Designing a minibinder against a VRR-NUC domain-containing protein

A tryptophan on one of the target's helices was the most distinctive residue of this binding site, which also held several leucines and a pair of acidic side chains. The target was a bacterial VRR-NUC domain-containing protein, and the binder was a helical minibinder of 63 residues. All complexes were modeled, so both the structures and the binding outcomes are predictions rather than measurements.

Target sequence: MSEHDEQVALFEWAAWQVNLGVEPLRWLFAIPNGGLRNKATAGKLKAEGVKAGVPDVMLPFPSQNYNGLFIEMKFGNNKPTPKQIEWLAWLNGMNYQAKVARGFEEAKQIIEDYLLGLGEPYAQTNE

Starting binder: QLSAGERDSAAFQAARRSYKRLLDTAAAVVAGDEEARSKLSPADVRLIVKLYPPDELERLRSQ

A model of the two together, with the target as the first chain:
Amino acid sequence: MSEHDEQVALFEWAAWQVNLGVEPLRWLFAIPNGGLRNKATAGKLKAEGVKAGVPDVMLPFPSQNYNGLFIEMKFGNNKPTPKQIEWLAWLNGMNYQAKVARGFEEAKQIIEDYLLGLGEPYAQTNE
Amino acid sequence: QLSAGERDSAAFQAARRSYKRLLDTAAAVVAGDEEARSKLSPADVRLIVKLYPPDELERLRSQ
Repeated sequence: MSEHDEQVALFEWAAWQVNLGVEPLRWLFAIPNGGLRNKATAGKLKAEGVKAGVPDVMLPFPSQNYNGLFIEMKFGNNKPTPKQIEWLAWLNGMNYQAKVARGFEEAKQIIEDYLLGLGEPYAQTNE
Repeated sequence: QLSAGERDSAAFQAARRSYKRLLDTAAAVVAGDEEARSKLSPADVRLIVKLYPPDELERLRSQ
């Protein structure tokens, strides 16, 4: 099992949902950031604007409370990097929902809650 | 002042309705409704049963 396998399962689920009439998931997409990709062109991708720490998956579709959804995919005991934490915090501060999902099942649940208008912020801090 | 929901687009409301319809279909399939099951491929029925156990459907549909 790998982060790659979990992300593939997520997009297979999304495509299946679209076929059953949940059209907004047609627009779910992966943000290239070097995770599951071959490393052959890292310098070229950086020059093209690819940024370290950006979450893996984006749904450019509004919910009741948020302008869009970002998901950082994780597998096993992997922790978000400092750059990933910085991006998650920035996005949540900009009225996106940005969350970490450990595997397909967590990512699925986050998206379902988002579509139902139930999502909560990734982190709650003292005001 | 205004809730974030007052800024929701017609697109969000349509998406929410479409997902609720899918959940209704899933609930009928899981309950063994033969008409609902007959409208789907056997592969779709198996996947719904796998991904939407009754307690998950209860949580999703109670919202």

At the start, binder residues D44, L47 and I48 in helix 3 and Y52 in the following loop surrounded that tryptophan, W16. Binder helix 1 lay across target V22, F61 and L116, while helix 4 met target E112, D113 and L116. Each trial was built on the current lead, the best design up to that point, and compared with it.

1. With L22F in helix 1, the binder was predicted to outperform the starting design by a wide margin. The leucine had rested against target Q17, L20 and V22. Phenylalanine kept those contacts and reached target W16, while binder Y52 gained a hydrogen bond to target W13. The broader aromatic side chain probably covered this largely nonpolar patch better. L22F was carried forward.

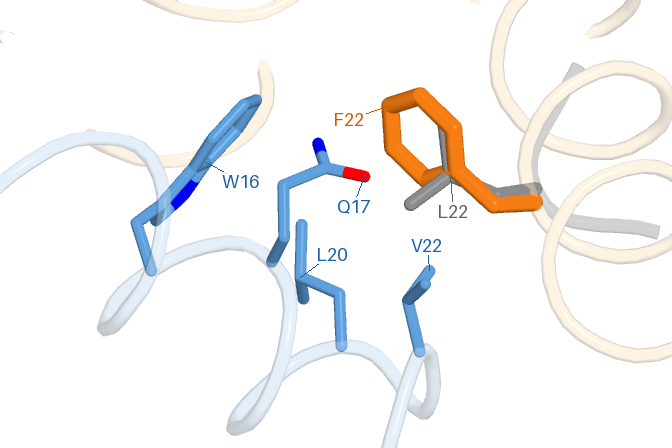
Binder mutation L22F, with the old side chain in gray, the new one in orange, and target W16, Q17, L20 and V22 in blue. The close-ups each come from a single predicted structure, whose polar contacts are dashed; the text follows the consensus of the predictions, so the two can differ.

2. Scoring of R16I, in helix 1, placed its predicted binding far below that of the current lead. Arginine had lain against target L116, and the variant could not be positioned reliably on the target. Arginine's long, flexible chain may supply a reach that the shorter, beta-branched isoleucine lacks. The mutation was dropped.

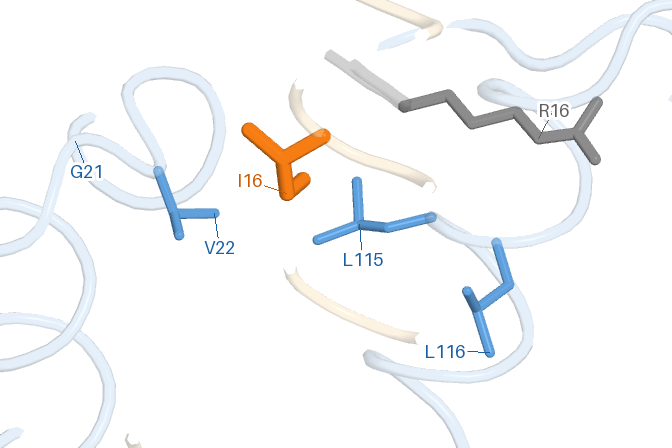
Binder mutation R16I with target G21, V22, L115 and L116.

3. A4P, early in binder helix 1, was expected to leave affinity for the target about intact. Neither alanine nor proline made lasting contact with the target. Proline usually disrupts a helix but is often tolerated in the first turn, which may have applied here. The current lead kept A4.

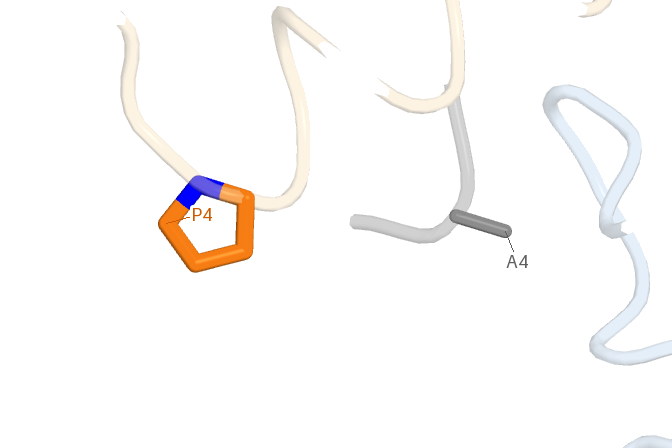
Binder mutation A4P, with the old binder overlaid on the new pose and no target residue near enough to draw.

4. With D44F in helix 3, the binder was predicted to fall far short of the current lead. Aspartate had formed a hydrogen bond with target W16, whose ring carries an NH donor, and the variant gave no dependable model of the complex. Phenylalanine offers no equivalent acceptor, a plausible reason for the loss. D44 stayed.

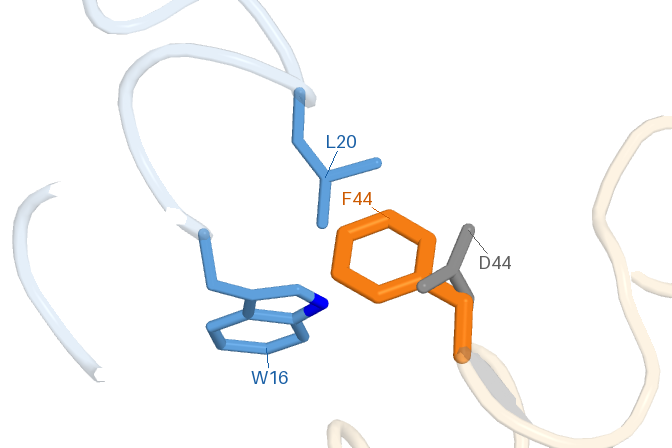
Binder mutation D44F, overlaid on the earlier pose, with target W16 and L20.

5. Scoring of R16V in helix 1 together with R59V in helix 4 put predicted binding far below the current lead's. Binder R16 had touched target L116, and R59 had formed a salt bridge with target D113. The variant's placement was uncertain. The result resembled that of R16I, another beta-branched replacement, but could not be assigned to either mutation alone. Both were discarded.

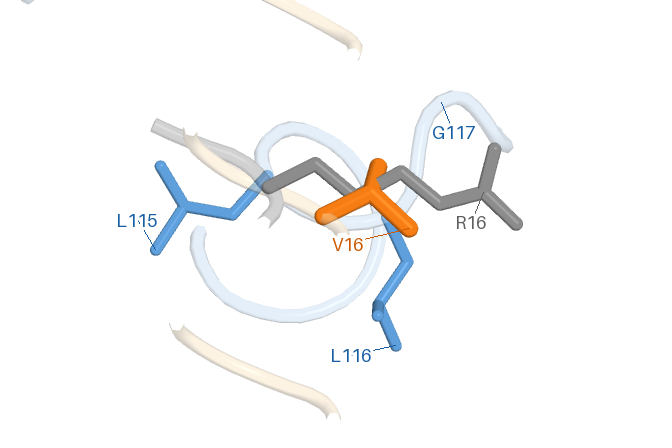
Binder mutation R16V, overlaid on the earlier pose, with target L115, L116 and G117.

6. Y19L in binder helix 1 was expected to raise affinity for the target. Leucine kept tyrosine's contacts with target V22, E112, L115 and L116 but gave up its hydrogen bond to E112. Elsewhere, binder L51 gained contact with target F104, while binder F12 and Q63 lost touch with target Q64 and L116, respectively. A compact aliphatic side chain perhaps fitted these mostly nonpolar neighbors well enough to outweigh the lost bond. Y19L joined the current lead.

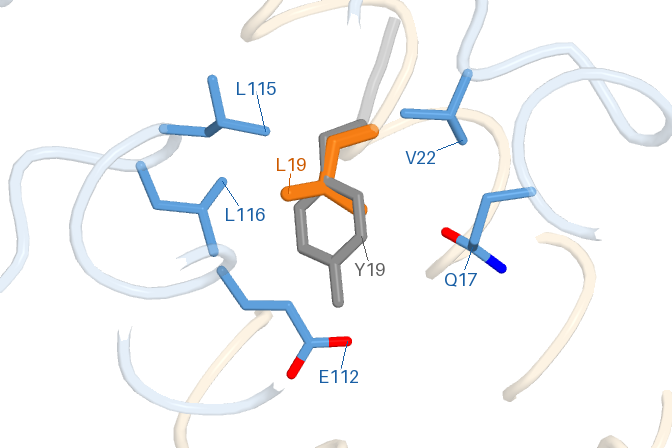
Binder mutation Y19L with target Q17, V22, E112, L115 and L116.

7. With L51P in helix 3, the binder was predicted to underperform the current lead severely. Leucine had leaned on target F104, and no reliable arrangement emerged for the variant. Proline lacks the backbone NH that helical hydrogen bonding needs, so it may have distorted the helix end and displaced neighboring Y52. L51 was retained.

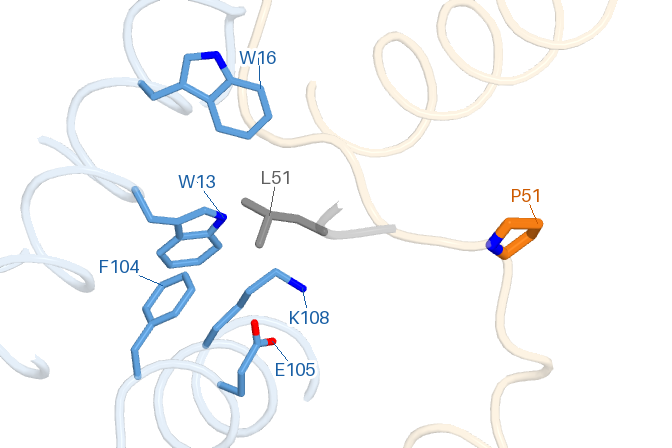
Binder mutation L51P, overlaid on the earlier pose, with target W13, W16, F104 and K108.

8. Scoring of D44N in helix 3 placed it far below the current lead in predicted binding. Aspartate had been hydrogen-bonded to target W16, whereas the asparagine variant could not be placed with confidence. Asparagine is similar in size and can also accept a hydrogen bond, which suggested that the charged carboxylate itself mattered. The mutation was not kept.

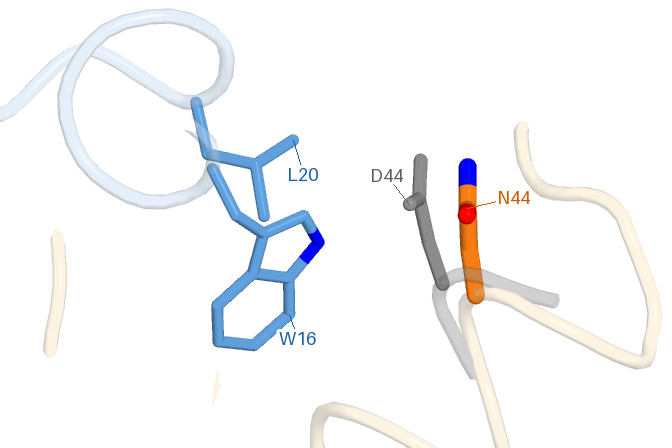
Binder mutation D44N, overlaid on the earlier pose, with target W16 and L20.

9. R7N in binder helix 1 was expected to leave affinity essentially unchanged. Arginine had no consistent partner on the target, and asparagine only grazed the target loop at P62, S63 and Q64. The position seemed too peripheral for this exchange to matter, and R7 remained.

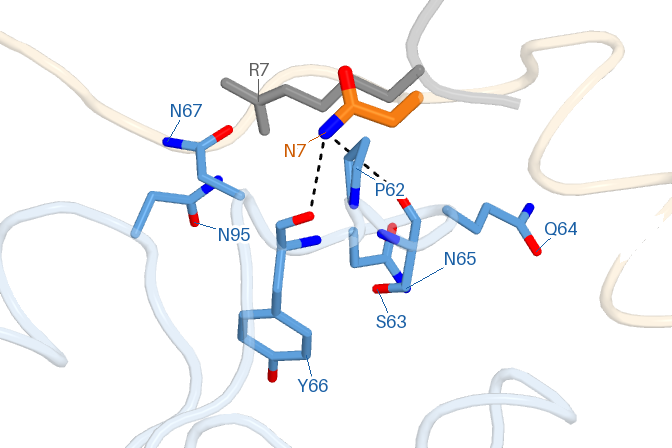
Binder mutation R7N with nearby target residues, including P62, S63 and Q64.

10. With I48L in helix 3, the binder was predicted to underperform the current lead. Both isomers sat against target W16, and binder R59 gained a contact with target Q109, so the contacts did not explain the decline. Isoleucine's branching may simply match the tryptophan ring more closely. I48 stayed.

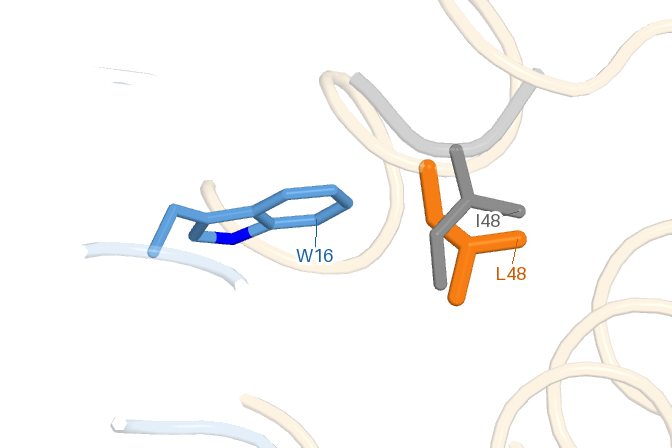
Binder mutation I48L with target W16.

11. Scoring of D44M in helix 3 put its predicted binding far below the current lead's. Methionine replaced the hydrogen bond to target W16 with packing against W16 and L20, and binder Y52 lost its own contact with that tryptophan. Taken with D44F and D44N, this implied that neither nonpolar bulk nor a neutral amide could stand in for aspartate. D44M was dropped.

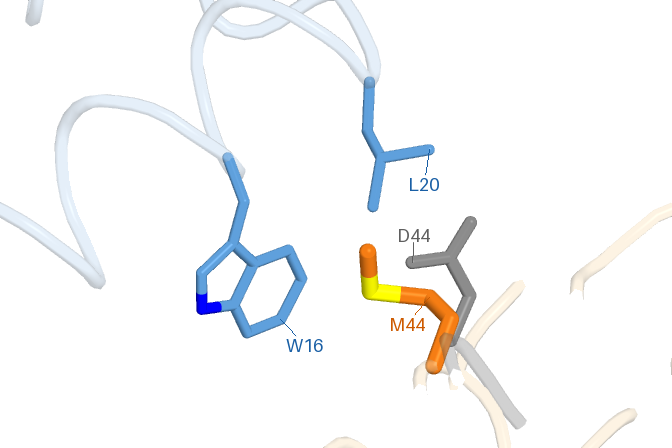
Binder mutation D44M with target W16 and L20.

12. L60H in binder helix 4 was expected to lower affinity for the target. Leucine had touched both target E112 and L116. Histidine stayed against E112 and hydrogen-bonded to it but lost L116, while binder L51 picked up target W16. The new polar bond apparently did not repay the loss of leucine-to-leucine packing. L60 was retained.

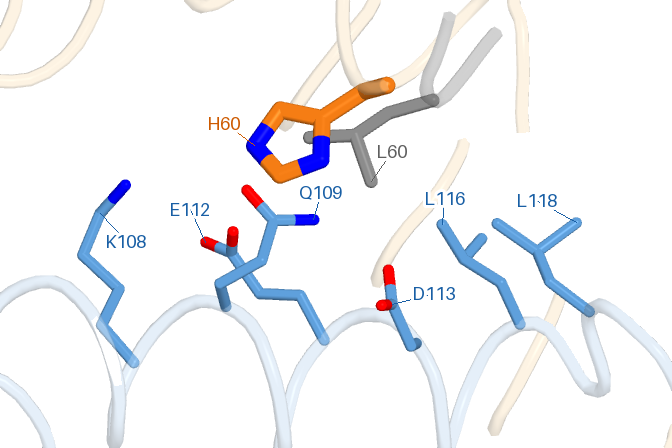
Binder mutation L60H with nearby target residues, including E112, D113 and L116.

13. With D8Q and A15G in helix 1, the binder was predicted to outperform the current lead. Glutamine reached target P62, where aspartate had made no lasting contact, and glycine only brushed target P24 and F61, against which alanine had nestled. Binder F12 gained target Q64 and L116 and lost L115. The added reach or a small resettling of the helix could have helped, but neither mutation was tested alone. Both were carried forward.

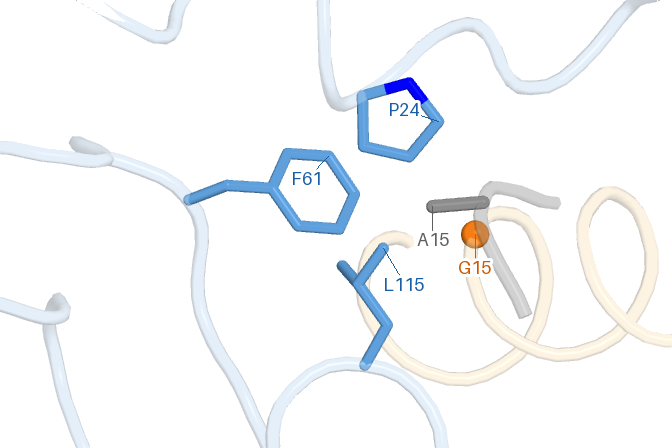
Binder mutation A15G with target P24, F61 and L115.

14. Scoring of Q63R, at the binder's C terminus, placed it about level with the current lead in predicted binding. Arginine kept glutamine's contact with target L118, added L116 and formed a salt bridge with target D113. Such additions may be worth little at a chain end, where mobility and competition from water tend to offset them. Q63 stayed.

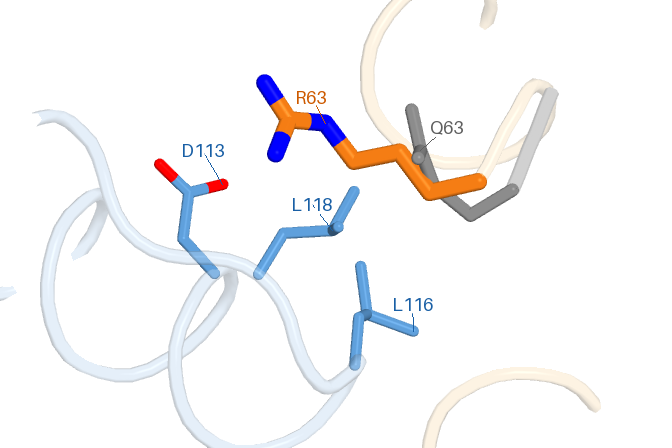
Binder mutation Q63R with target D113, L116 and L118.

15. Y52F, in the loop after binder helix 3, was expected to lower affinity sharply. Tyrosine had hydrogen-bonded to target W13 and E112 while lying against W16 and K108, and the variant yielded no trustworthy complex. Because phenylalanine lacks only the hydroxyl, that group's hydrogen bonding probably anchored this part of the interface. The mutation was discarded.

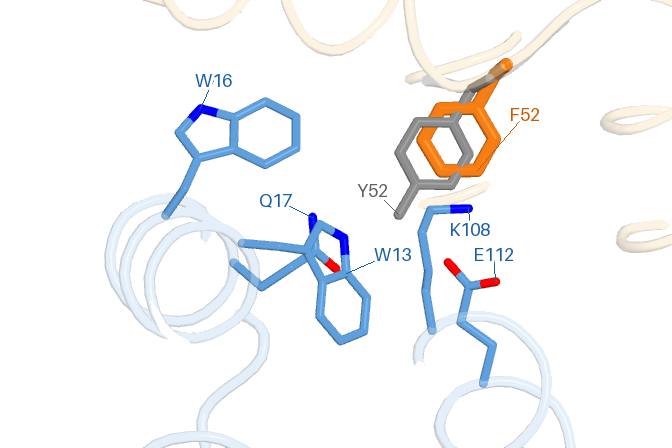
Binder mutation Y52F, overlaid on the earlier pose, with target W13, W16, Q17, K108 and E112.

16. With F22Y in helix 1 and R59P in helix 4, the binder was predicted to roughly match the current lead. Tyrosine kept target Q17, L20 and V22 but not W16, and proline gave up the salt bridge to target D113. Unless opposing effects canceled, the bridge was dispensable, and an aromatic ring at binder position 22 mattered more than its contact with the tryptophan. Neither mutation was adopted.

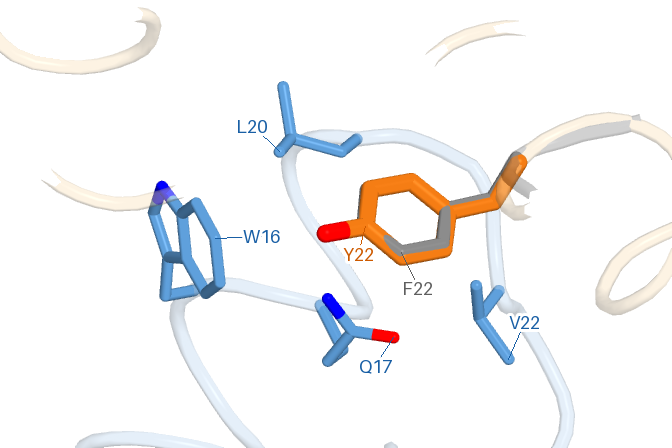
Binder mutation F22Y with target W16, Q17, L20 and V22.

17. Scoring of G15I with F22W, both in helix 1, put predicted binding far below the current lead's. Isoleucine pressed against target P24, F61 and L115, where glycine had made little contact. Tryptophan kept phenylalanine's partners and hydrogen-bonded to target Q17, as did binder Y52, but binder L19 lost target V22. Either larger side chain might have wedged the helix out of place despite the added contacts. Both were dropped.

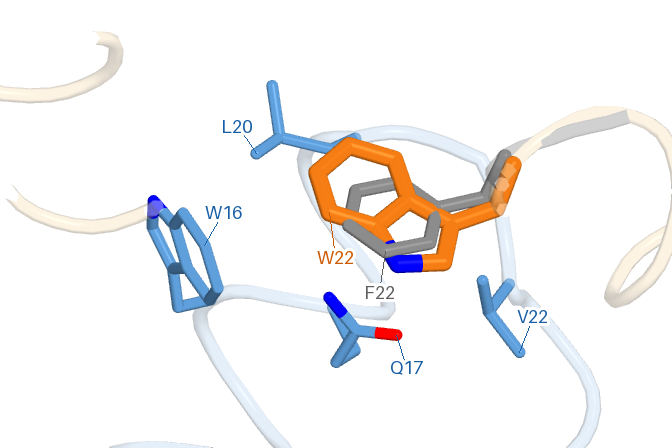
Binder mutation F22W with target W16, Q17, L20 and V22.

18. F22L, restoring the starting residue in binder helix 1, was expected to lower affinity. Leucine held on to target L20 and V22 but lost W16 and Q17. Binder Y52 exchanged its hydrogen bond to target W13 for one to Q17, and binder E56 gained a salt bridge with target K108. As in trial 1, the ring seemed to fill this patch better, and it may also have helped position Y52. F22 stayed.

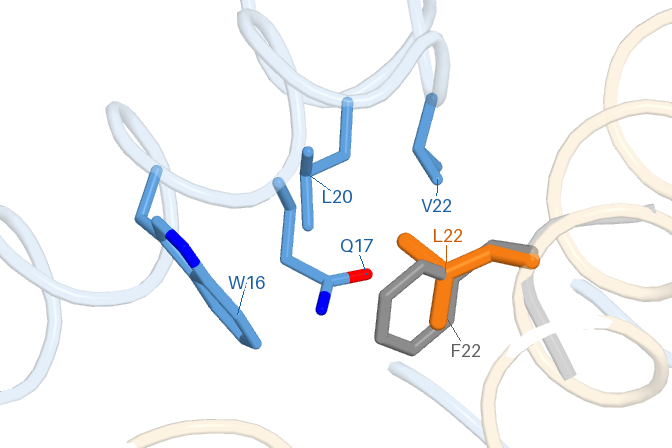
Binder mutation F22L with target W16, Q17, L20 and V22.

19. With Y52L in the loop and R59D in helix 4, the binder was predicted to trail the current lead by a wide margin. Tyrosine had bonded to target W13 and E112, and arginine had paired with target D113. No convincing bound position was found for the variant. Losing tyrosine could have sufficed, given Y52F, although an aspartate near target D113 may have added repulsion. Neither mutation was kept.

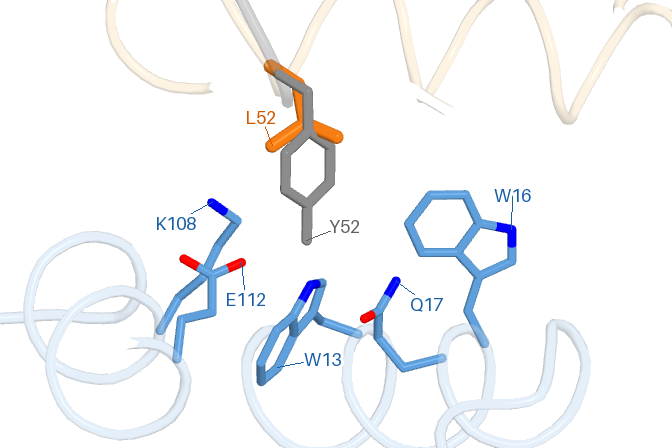
Binder mutation Y52L, overlaid on the earlier pose, with target W13, W16, Q17, K108 and E112.

The best design overall was that of trial 13, carrying D8Q, A15G, Y19L and L22F. Its predicted binding was far better than that of the start, and its interface was modeled with confidence.

Final binder: QLSAGERQSAAFQAGRRSLKRFLDTAAAVVAGDEEARSKLSPADVRLIVKLYPPDELERLRSQ

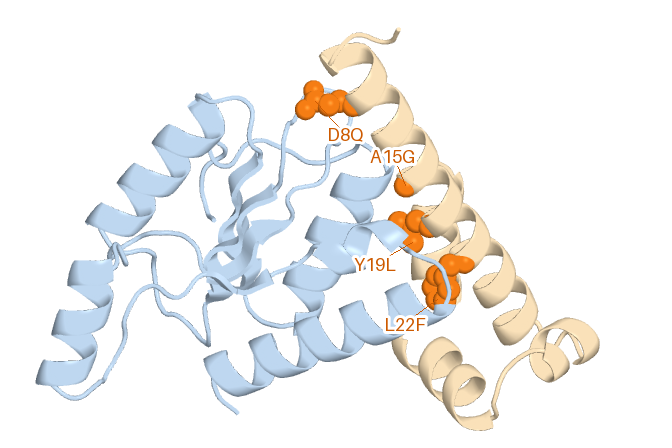
The whole final complex, with the target in pale blue, the binder in pale orange, and side chains that differ from the start as orange spheres.

Around target W16, the predictions favored precise polar groups set among well-fitted nonpolar ones. These were aspartate at binder position 44 to bond with the tryptophan, tyrosine at 52 to bond with target W13 and E112, and isoleucine at 48. At binder position 22 they preferred phenylalanine to leucine, with tyrosine apparently tolerated. Around target L116, they favored leucines at binder positions 19 and 60 and arginine at 16. Binder L51 suited target F104, and binder Q8 and G15 were favored as a pair near target P62 and F61.

The predictions argued against replacing binder D44, removing the Y52 hydroxyl, putting proline at 51 or a beta-branched residue at 16, and enlarging positions 15 and 22 together. The mutations tried at binder positions 4, 7 and 63 made little difference. Overall, they favored preserving the polar anchors at 44 and 52 and refining the nonpolar fit over adding further hydrogen bonds or salt bridges.